Researcher: The target is an OmpR/PhoB-type domain-containing protein from bacteria.

Target sequence: MLILTFEDSEEEILNHIISCVNTGARAFQVIENAKTNLSFNGLEIDNINRLVRKQKQEIDLTFTEFEILYLLANNLGRVFSKEQIYDIVWKESYSGDYNIVMSHIRNLREKIEDNPSKPIYIQTVWGVGYRFNKNLSSGL

Starting nanobody, numbered sequentially along its chain: QVQLVESGGGLVRTGGSLRLSCAASGSVDERDFFKWYRQAPGLQREWIATIISENSIYYASSVEGRFTGSRENEETVYLYLNNLEPEDTAVYYCEVLVHKSGKRYWGQGTQVTVSS

Co-folded model of the target and the binder:
């Protein structure tokens, strides 16, 4: 099985490959993961390889920290409650202590923010939840 | 305070398609998440999809590529079931997580039966 992934800017190349394969007598499956890289003020998030770079230096995130970061960054400006974050990231119906989300957010900020006490990437909306700052440049 | 009604289930042959609907009544808004689950006889409920918004939808690996979710508005979501197989036979449930309260609501389900 061959799996190819492409960024949004590579849609033209993807279409050429699909065209070439479709002219053969072979069926294939296109896996929809074309947009995988997000970039914000020197923070780069690669969903396919699960890599995060800050100022071109790789940052080692846990599985959960990466999932939270990507969720927020892929939904710019949308506020997620801790319950919503838990539901998506842990992928289960859980009625326990959603406050573990707060601990993961703190640890994530320690790793990606220049000043975790005054974060610019992952913002708290007091009384509501968390969001990724929509006012950061996203590579255009 | 929120009621969910699933519909669109039925009997279909292998390879067939169905569209399930979930309609919420009560106070829901655009920030509330909808989820689809299914439960086959004797098995635990299986998560299938989470619908955050029109452009942000997550799928279980078991159905990715065959099932497609969509959100029509604040109160209505769909699940398109394509290339159905007998193992897709289950009761399909919709759930909403209300962001303000953190409370979950779900309906009675809609039966999908896939014959060979």
């Amino acid at each position: 099985m061959l799996i190819l992934t492409f960024e949004d800017s590579e849609e033209e190349i993807l279409n050429h490959i699909i065209s070439c394969v479709n002219t053969g007598a072979r069926a294939f499956q296109v896996i929809e993961n074309a947009k995988t890289n997000l970039s914000f003020n020197g923070l780069e998030i690669d969903n396919i390889n699960r890599l995060v770079r800050k100022q071109k230096q790789e940052i080692d995130l846990t599985f959960t920290e990466f999932e939270i970061l990507y969720l927020l960054a892929n939904n710019l400006g949308r506020v997620f409650s801790k319950e919503q974050i838990y539901d998506i990231v842990w992928k289960e119906s859980y009625s326990g202590d959603y406050n573990i989300v707060m601990s993961h957010i703190r640890n994530l900020r320690e790793k990606i923010e220049d000043n975790p006490s005054k974060p610019i990437y992952i913002q708290t909306v007091w009384g509501v939840g968390y969001r990724f700052n929509k006012n950061l440049s996203s590579g255009l | 305070q929120v009621q969910l009604v699933e519909s669109g289930g039925g009997l279909v042959r292998t390879g067939g398609s169905l569209r399930l609907s979930c309609a919420a009544s009560g106070s829901v808004d655009e920030r509330d998440f909808f989820k689809w689950y299914r439960q086959a006889p004797g098995l635990q409920r299986e998560w299938i999809a989470t619908i955050i918004s029109e452009n942000s939808i997550y799928y279980a690996s078991s159905v990715e590529g065959r099932f497609t979710g969509s959100r029509e508005n604040e109160e209505t979501v769909y699940l398109y079931l394509n290339n159905l197989e007998p193992e897709d036979t289950a009761v399909y449930y919709c759930e909403v997580l209300v962001h303000k309260s953190g409370k979950r609501y779900w309906g009675q389900g809609t039966q999908v039966t896939v014959s060979s």

Modeller: All the structures and outcomes here are computed predictions, not laboratory measurements.

Researcher: What does Arg31Asn, in the binder's CDR1 loop, do?

Modeller: Predicted affinity stays about level. Neither the starting design nor this mutant can be placed reliably on the target, so there are no contacts to compare. The starting design remains the current lead.

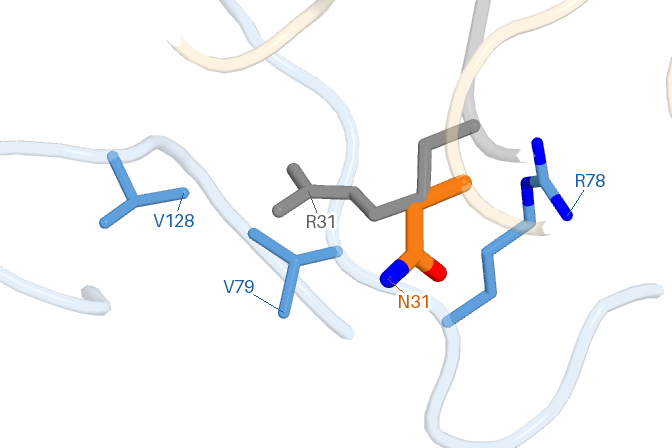
Binder substitution Arg31Asn, with the old side chain in gray, the new one in orange, and target Arg78, Val79 and Val128 in blue. Throughout, dashed lines are the polar contacts of just the one model drawn; some don't hold up in repeat predictions, and the text doesn't count them.

Researcher: And Thr50Asp, in CDR2?

Modeller: It is predicted to be harmless, but brings no gain and is not kept. With an acidic side chain here, the binding mode is still unresolved.

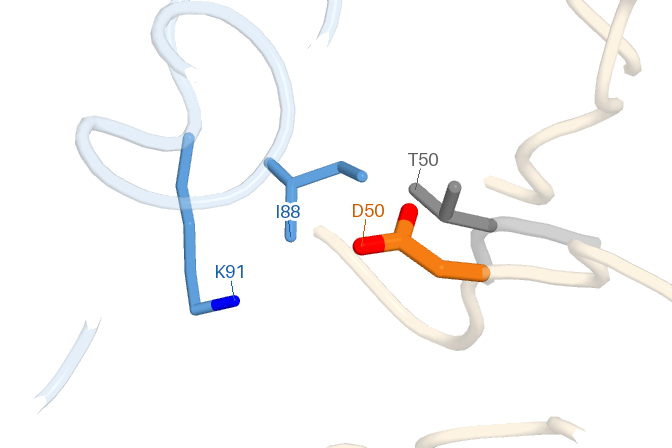
Binder Thr50Asp with target Ile88 and Lys91.

Researcher: What about Tyr58Gly in CDR2 together with Arg104Leu in CDR3?

Modeller: Predicted affinity falls, and the pair is dropped. The binder loses an aromatic ring and a positive charge at once, and without a trustworthy complex or separate mutants, neither loss can take the blame.

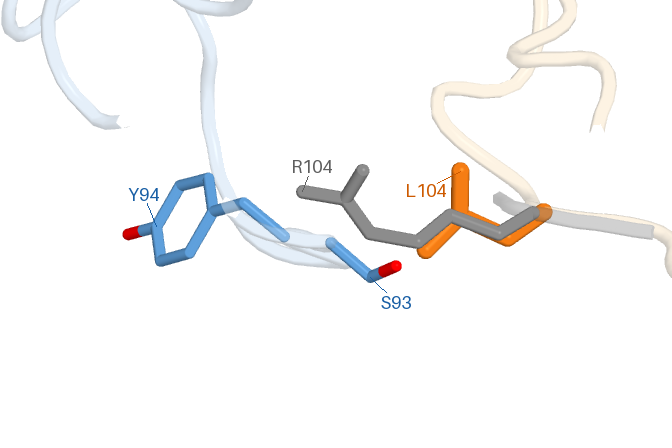
Arg104Leu, with the old binder laid onto the new pose, beside target Ser93 and Tyr94.

Researcher: How does Phe33Gly, in CDR1, fare?

Modeller: It is predicted to be harmful, so the starting design stays. Glycine removes a hydrophobic side chain and loosens the backbone. Either could matter, but there are no reliable contacts to settle it.

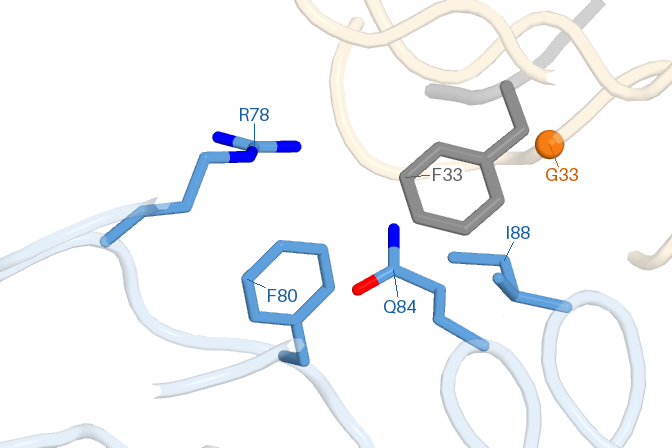
Binder Phe33Gly with target Arg78, Phe80, Gln84 and Ile88.

Researcher: Suppose Arg31Asn is combined with His99Leu in CDR3?

Modeller: Predicted affinity rises, and this mutant becomes the current lead. The binder now has a well-defined position on the target. The backbone hydrogen bonds at binder Asn31 involve target Arg78 and Gln84, while binder Leu99 rests against target Phe80, Ser81, Gln84 and Val128, a partly hydrophobic patch compatible with leucine. Since Arg31Asn alone changes little, His99Leu appears to make the difference in this background, though it may need Asn31 alongside it.

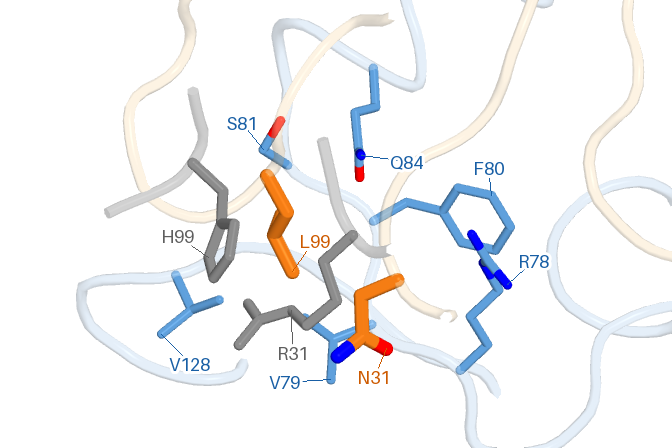
Binder His99Leu and Arg31Asn with target Arg78, Phe80, Ser81, Gln84 and Val128.

Researcher: On that design, what follows from Ser53Glu and Tyr58Trp, both in CDR2?

Modeller: Together they lower predicted affinity and are discarded. In the current lead, binder Ser53 grazes target Asn75, and binder Tyr58 lies against target Ile88. The mutant no longer has a dependable placement. The added charge or the larger ring might fit poorly, but their effects cannot be separated.

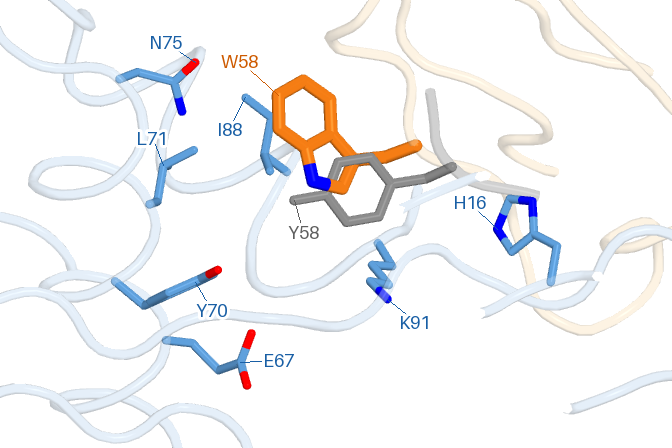
Binder Tyr58Trp with target residues including Leu71, Asn75, Ile88 and Lys91.

Researcher: What does Leu97Ile do in CDR3?

Modeller: It leaves predicted affinity about the same. Binder Leu97 contacts Glu83, Gln84 and Asp87 on a target helix. Isoleucine loses Glu83 but keeps the other two, with a backbone hydrogen bond to Gln84. Either aliphatic shape seems adequate, and leucine stays.

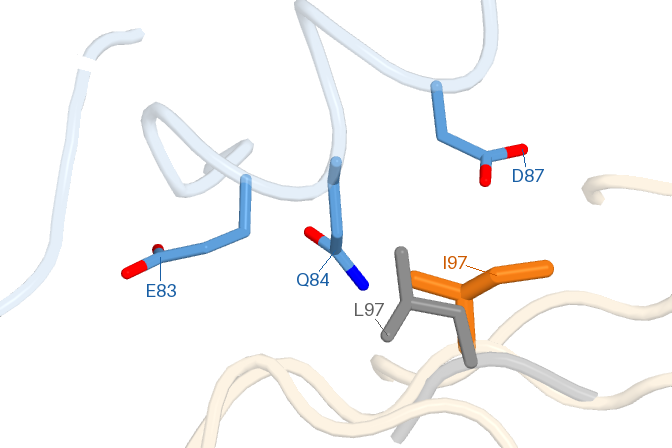
Binder Leu97Ile with target Glu83, Gln84 and Asp87.

Researcher: And Glu30Gly, in CDR1?

Modeller: This substitution is predicted to be harmless, though it is not adopted. Both residues make a backbone hydrogen bond with target Arg78, which suggests that the binder's acidic side chain contributes little.

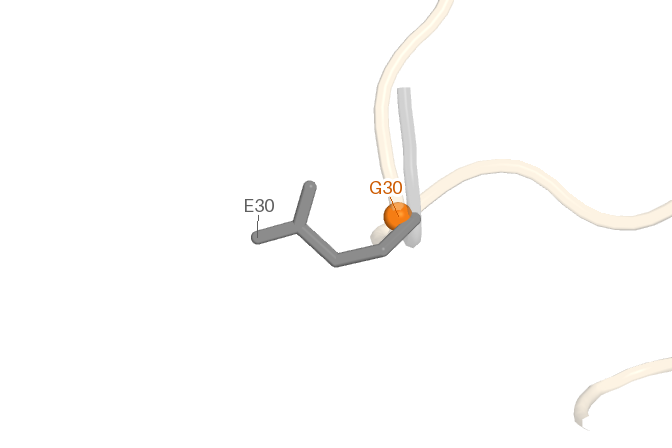
Binder Glu30Gly, with no target residue near enough to be drawn.

Researcher: What about Asn31Ser, next door?

Modeller: Predicted affinity hardly moves, so the binder keeps Asn31. The shorter serine preserves the backbone hydrogen bonds with target Arg78 and Gln84, which probably explains the tolerance.

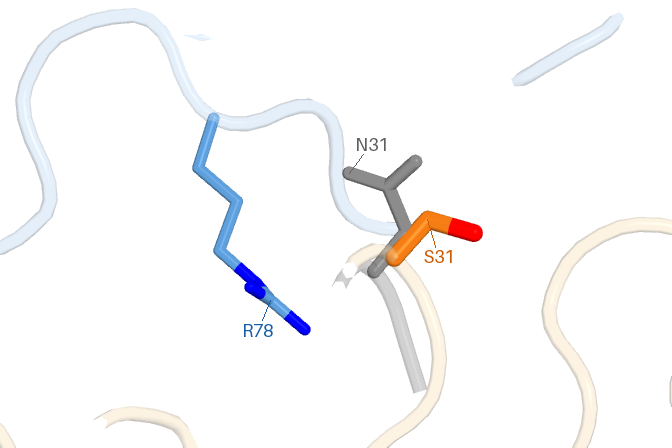
Binder Asn31Ser with target Arg78.

Researcher: How do Phe33Leu and Leu99His behave together?

Modeller: The pair is predicted to be neutral, and the current lead stands. Binder Leu33 touches target Gln84 and Ile88, as phenylalanine does. Binder His99 loses leucine's contact with target Phe80 and only brushes Ser81, Gln84 and Val128, while binder Ile52 gains a backbone hydrogen bond with target Arg78. Gains and losses may cancel. In any case, the modelled complex does not strictly require Leu99.

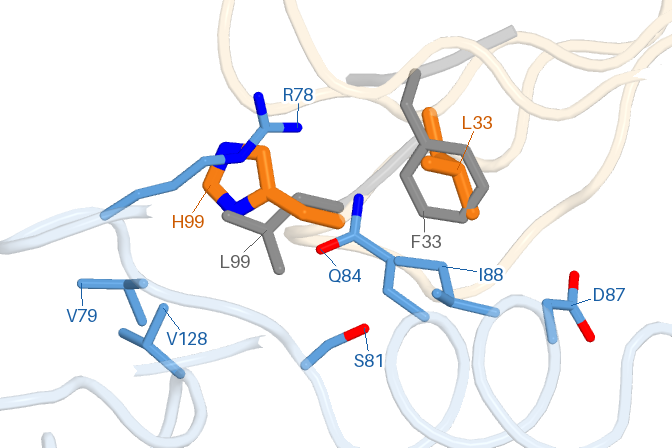
Binder Leu99His and Phe33Leu with target residues including Arg78, Ser81, Gln84, Ile88 and Val128.

Researcher: And Phe33Ile with Leu99Tyr?

Modeller: There is no clear shift in predicted affinity, and neither is carried forward. Binder Ile33 reaches target Phe80 as well as Gln84 and Ile88, whereas binder Tyr99 gives up Phe80 and retains Ser81, Gln84 and Val128. Elsewhere, binder Arg71 is no longer near the similarly charged target Arg78, and binder Leu97 loses target Glu83. This looks like an even trade.

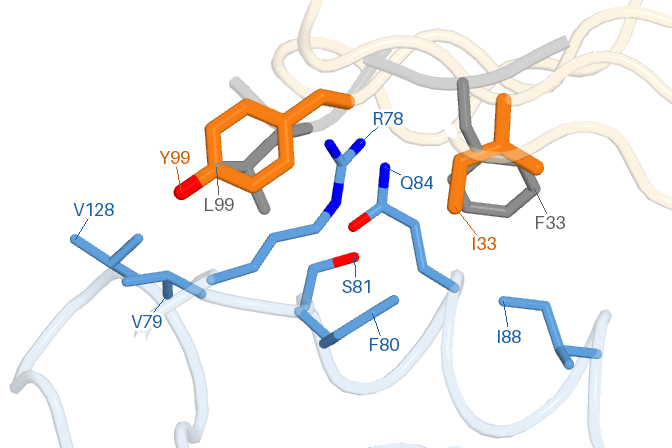
Binder Leu99Tyr and Phe33Ile with target residues including Phe80, Ser81, Gln84, Ile88 and Val128.

Researcher: What happens with Ser56Asp, in CDR2?

Modeller: Predicted affinity falls sharply, so serine stays. Binder Ser56 forms a hydrogen bond with target Asn75, and with aspartate the whole binding mode becomes uncertain. A hydroxyl can donate a hydrogen bond, whereas a carboxylate only accepts and is costly to remove from water. Either difference could underlie the loss.

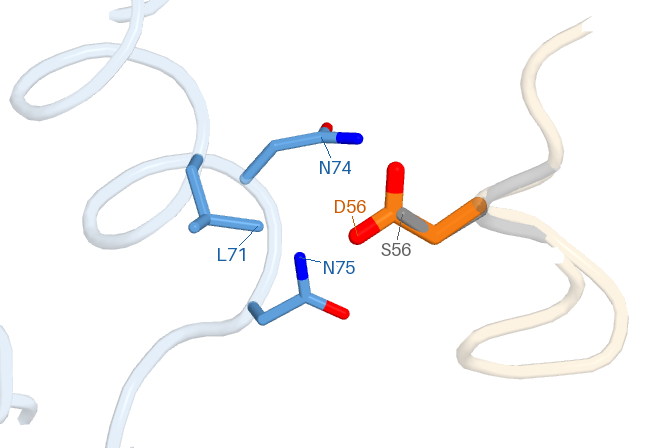
Binder Ser56Asp, with the mutant laid onto the earlier design's pose, beside target Leu71, Asn74 and Asn75.

Researcher: What about Thr50Ile?

Modeller: Predicted affinity rises greatly, making this the current lead. Binder Thr50 scarcely reaches target Ile88, but isoleucine sits against both Ile88 and Lys91. Binder Phe33 also gains contact with target Asp87. Exchanging a hydroxyl for more hydrocarbon probably gives a better match to Ile88 and the aliphatic stem of Lys91. Aspartate, which brings no gain in the starting design, offers no such surface.

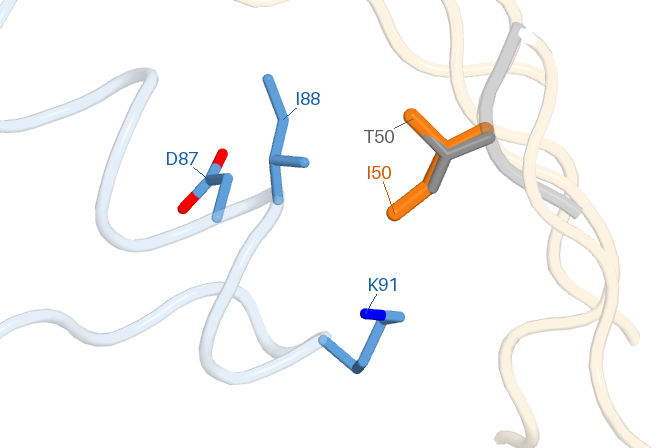
Binder Thr50Ile with target Asp87, Ile88 and Lys91.

Researcher: With Ile50 in the binder, what does Phe33Val do?

Modeller: It is predicted to be helpful and joins the current lead. Valine keeps the contacts with target Gln84 and Ile88 and loses the one with Asp87, so contacts alone do not explain the gain. A compact hydrophobic side chain may fit more comfortably in this background, while the glycine mutant suggests that removing the side chain entirely goes too far.

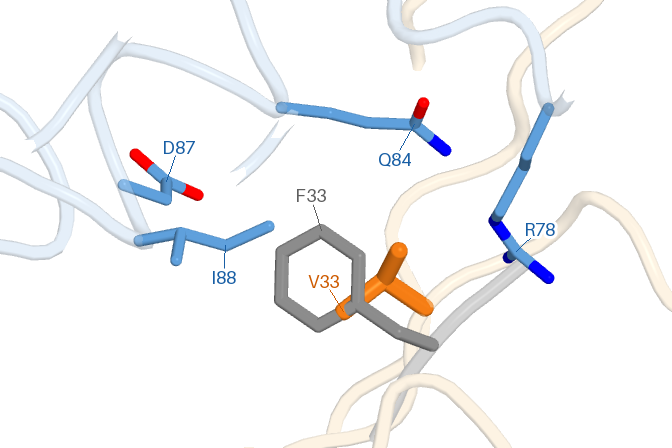
Binder Phe33Val with target Arg78, Gln84, Asp87 and Ile88.

Researcher: How does Gly102Arg, in CDR3, turn out?

Modeller: Predicted affinity is essentially unchanged, and glycine is retained. Binder Gly102 has no consistent partner, while arginine forms a salt bridge with target Glu83 and hydrogen bonds to the backbone of Gly127 and Val128. The cost of ordering and dehydrating a long, charged side chain may offset those bonds.

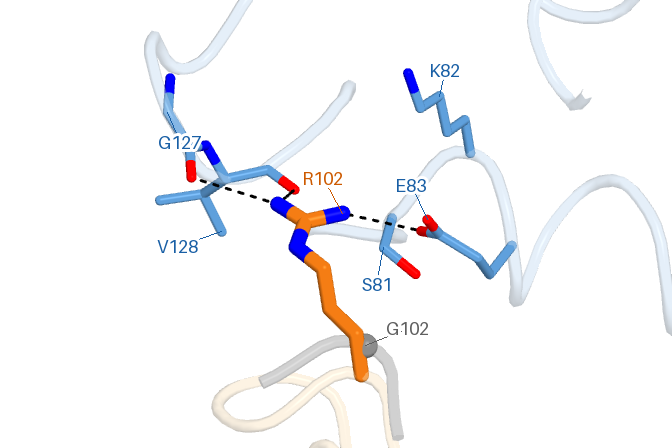
Binder Gly102Arg with target Ser81, Lys82, Glu83, Gly127 and Val128.

Researcher: And Asn31Thr?

Modeller: It is predicted to be harmless, with no advantage, so Asn31 remains. Threonine makes the same backbone hydrogen bonds with target Arg78 and Gln84 as asparagine and serine, again suggesting that these small polar residues are interchangeable here.

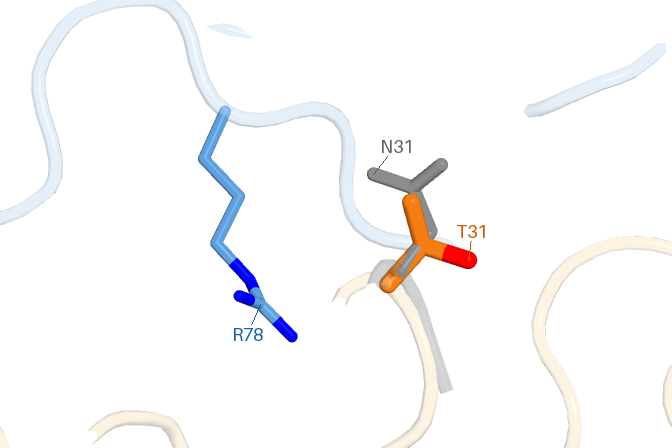
Binder Asn31Thr with target Arg78.

Researcher: Which design comes out best overall?

Modeller: The one carrying Arg31Asn, Phe33Val, Thr50Ile and His99Leu. Its predicted affinity is far above that of the start, and its interface is modelled with confidence.

Its sequence: QVQLVESGGGLVRTGGSLRLSCAASGSVDENDVFKWYRQAPGLQREWIAIIISENSIYYASSVEGRFTGSRENEETVYLYLNNLEPEDTAVYYCEVLVLKSGKRYWGQGTQVTVSS

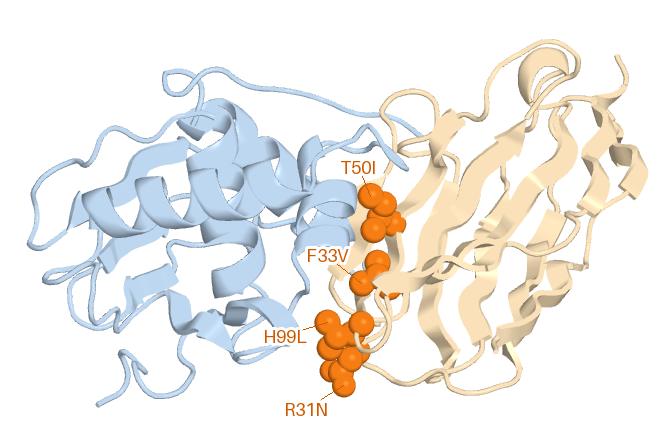
The whole final complex, with the target in pale blue, the binder in pale orange, and the side chains that differ from the start as orange spheres.

Researcher: What does this target want from a binder?

Modeller: The predictions favor hydrophobic cover around target Ile88, supplied by binder Val33, Ile50, Ile52 and Tyr58, with framework Trp47 against target Lys91. The clearest preferences are isoleucine at 50 and compact valine at 33. In CDR3, an aliphatic residue at 97 lies along target Gln84 and Asp87, and Leu99 covers target Phe80 and Val128, although histidine or tyrosine is tolerated at 99 alongside a change at 33.

Among polar contacts, they favor the small, neutral binder Ser56 facing target Asn75. Binder positions 30 and 31 contribute backbone hydrogen bonds with target Arg78 and allow some side-chain variety. Binder Arg104 forms a salt bridge with target Asp87 and a hydrogen bond with target Tyr98, though no mutant isolates its value.

The predictions argue against aspartate at binder position 56 above all, and also against glycine at 33 and the pairs Ser53Glu with Tyr58Trp and Tyr58Gly with Arg104Leu. They reward a close nonpolar fit around target Ile88 more than an extra salt bridge to Glu83.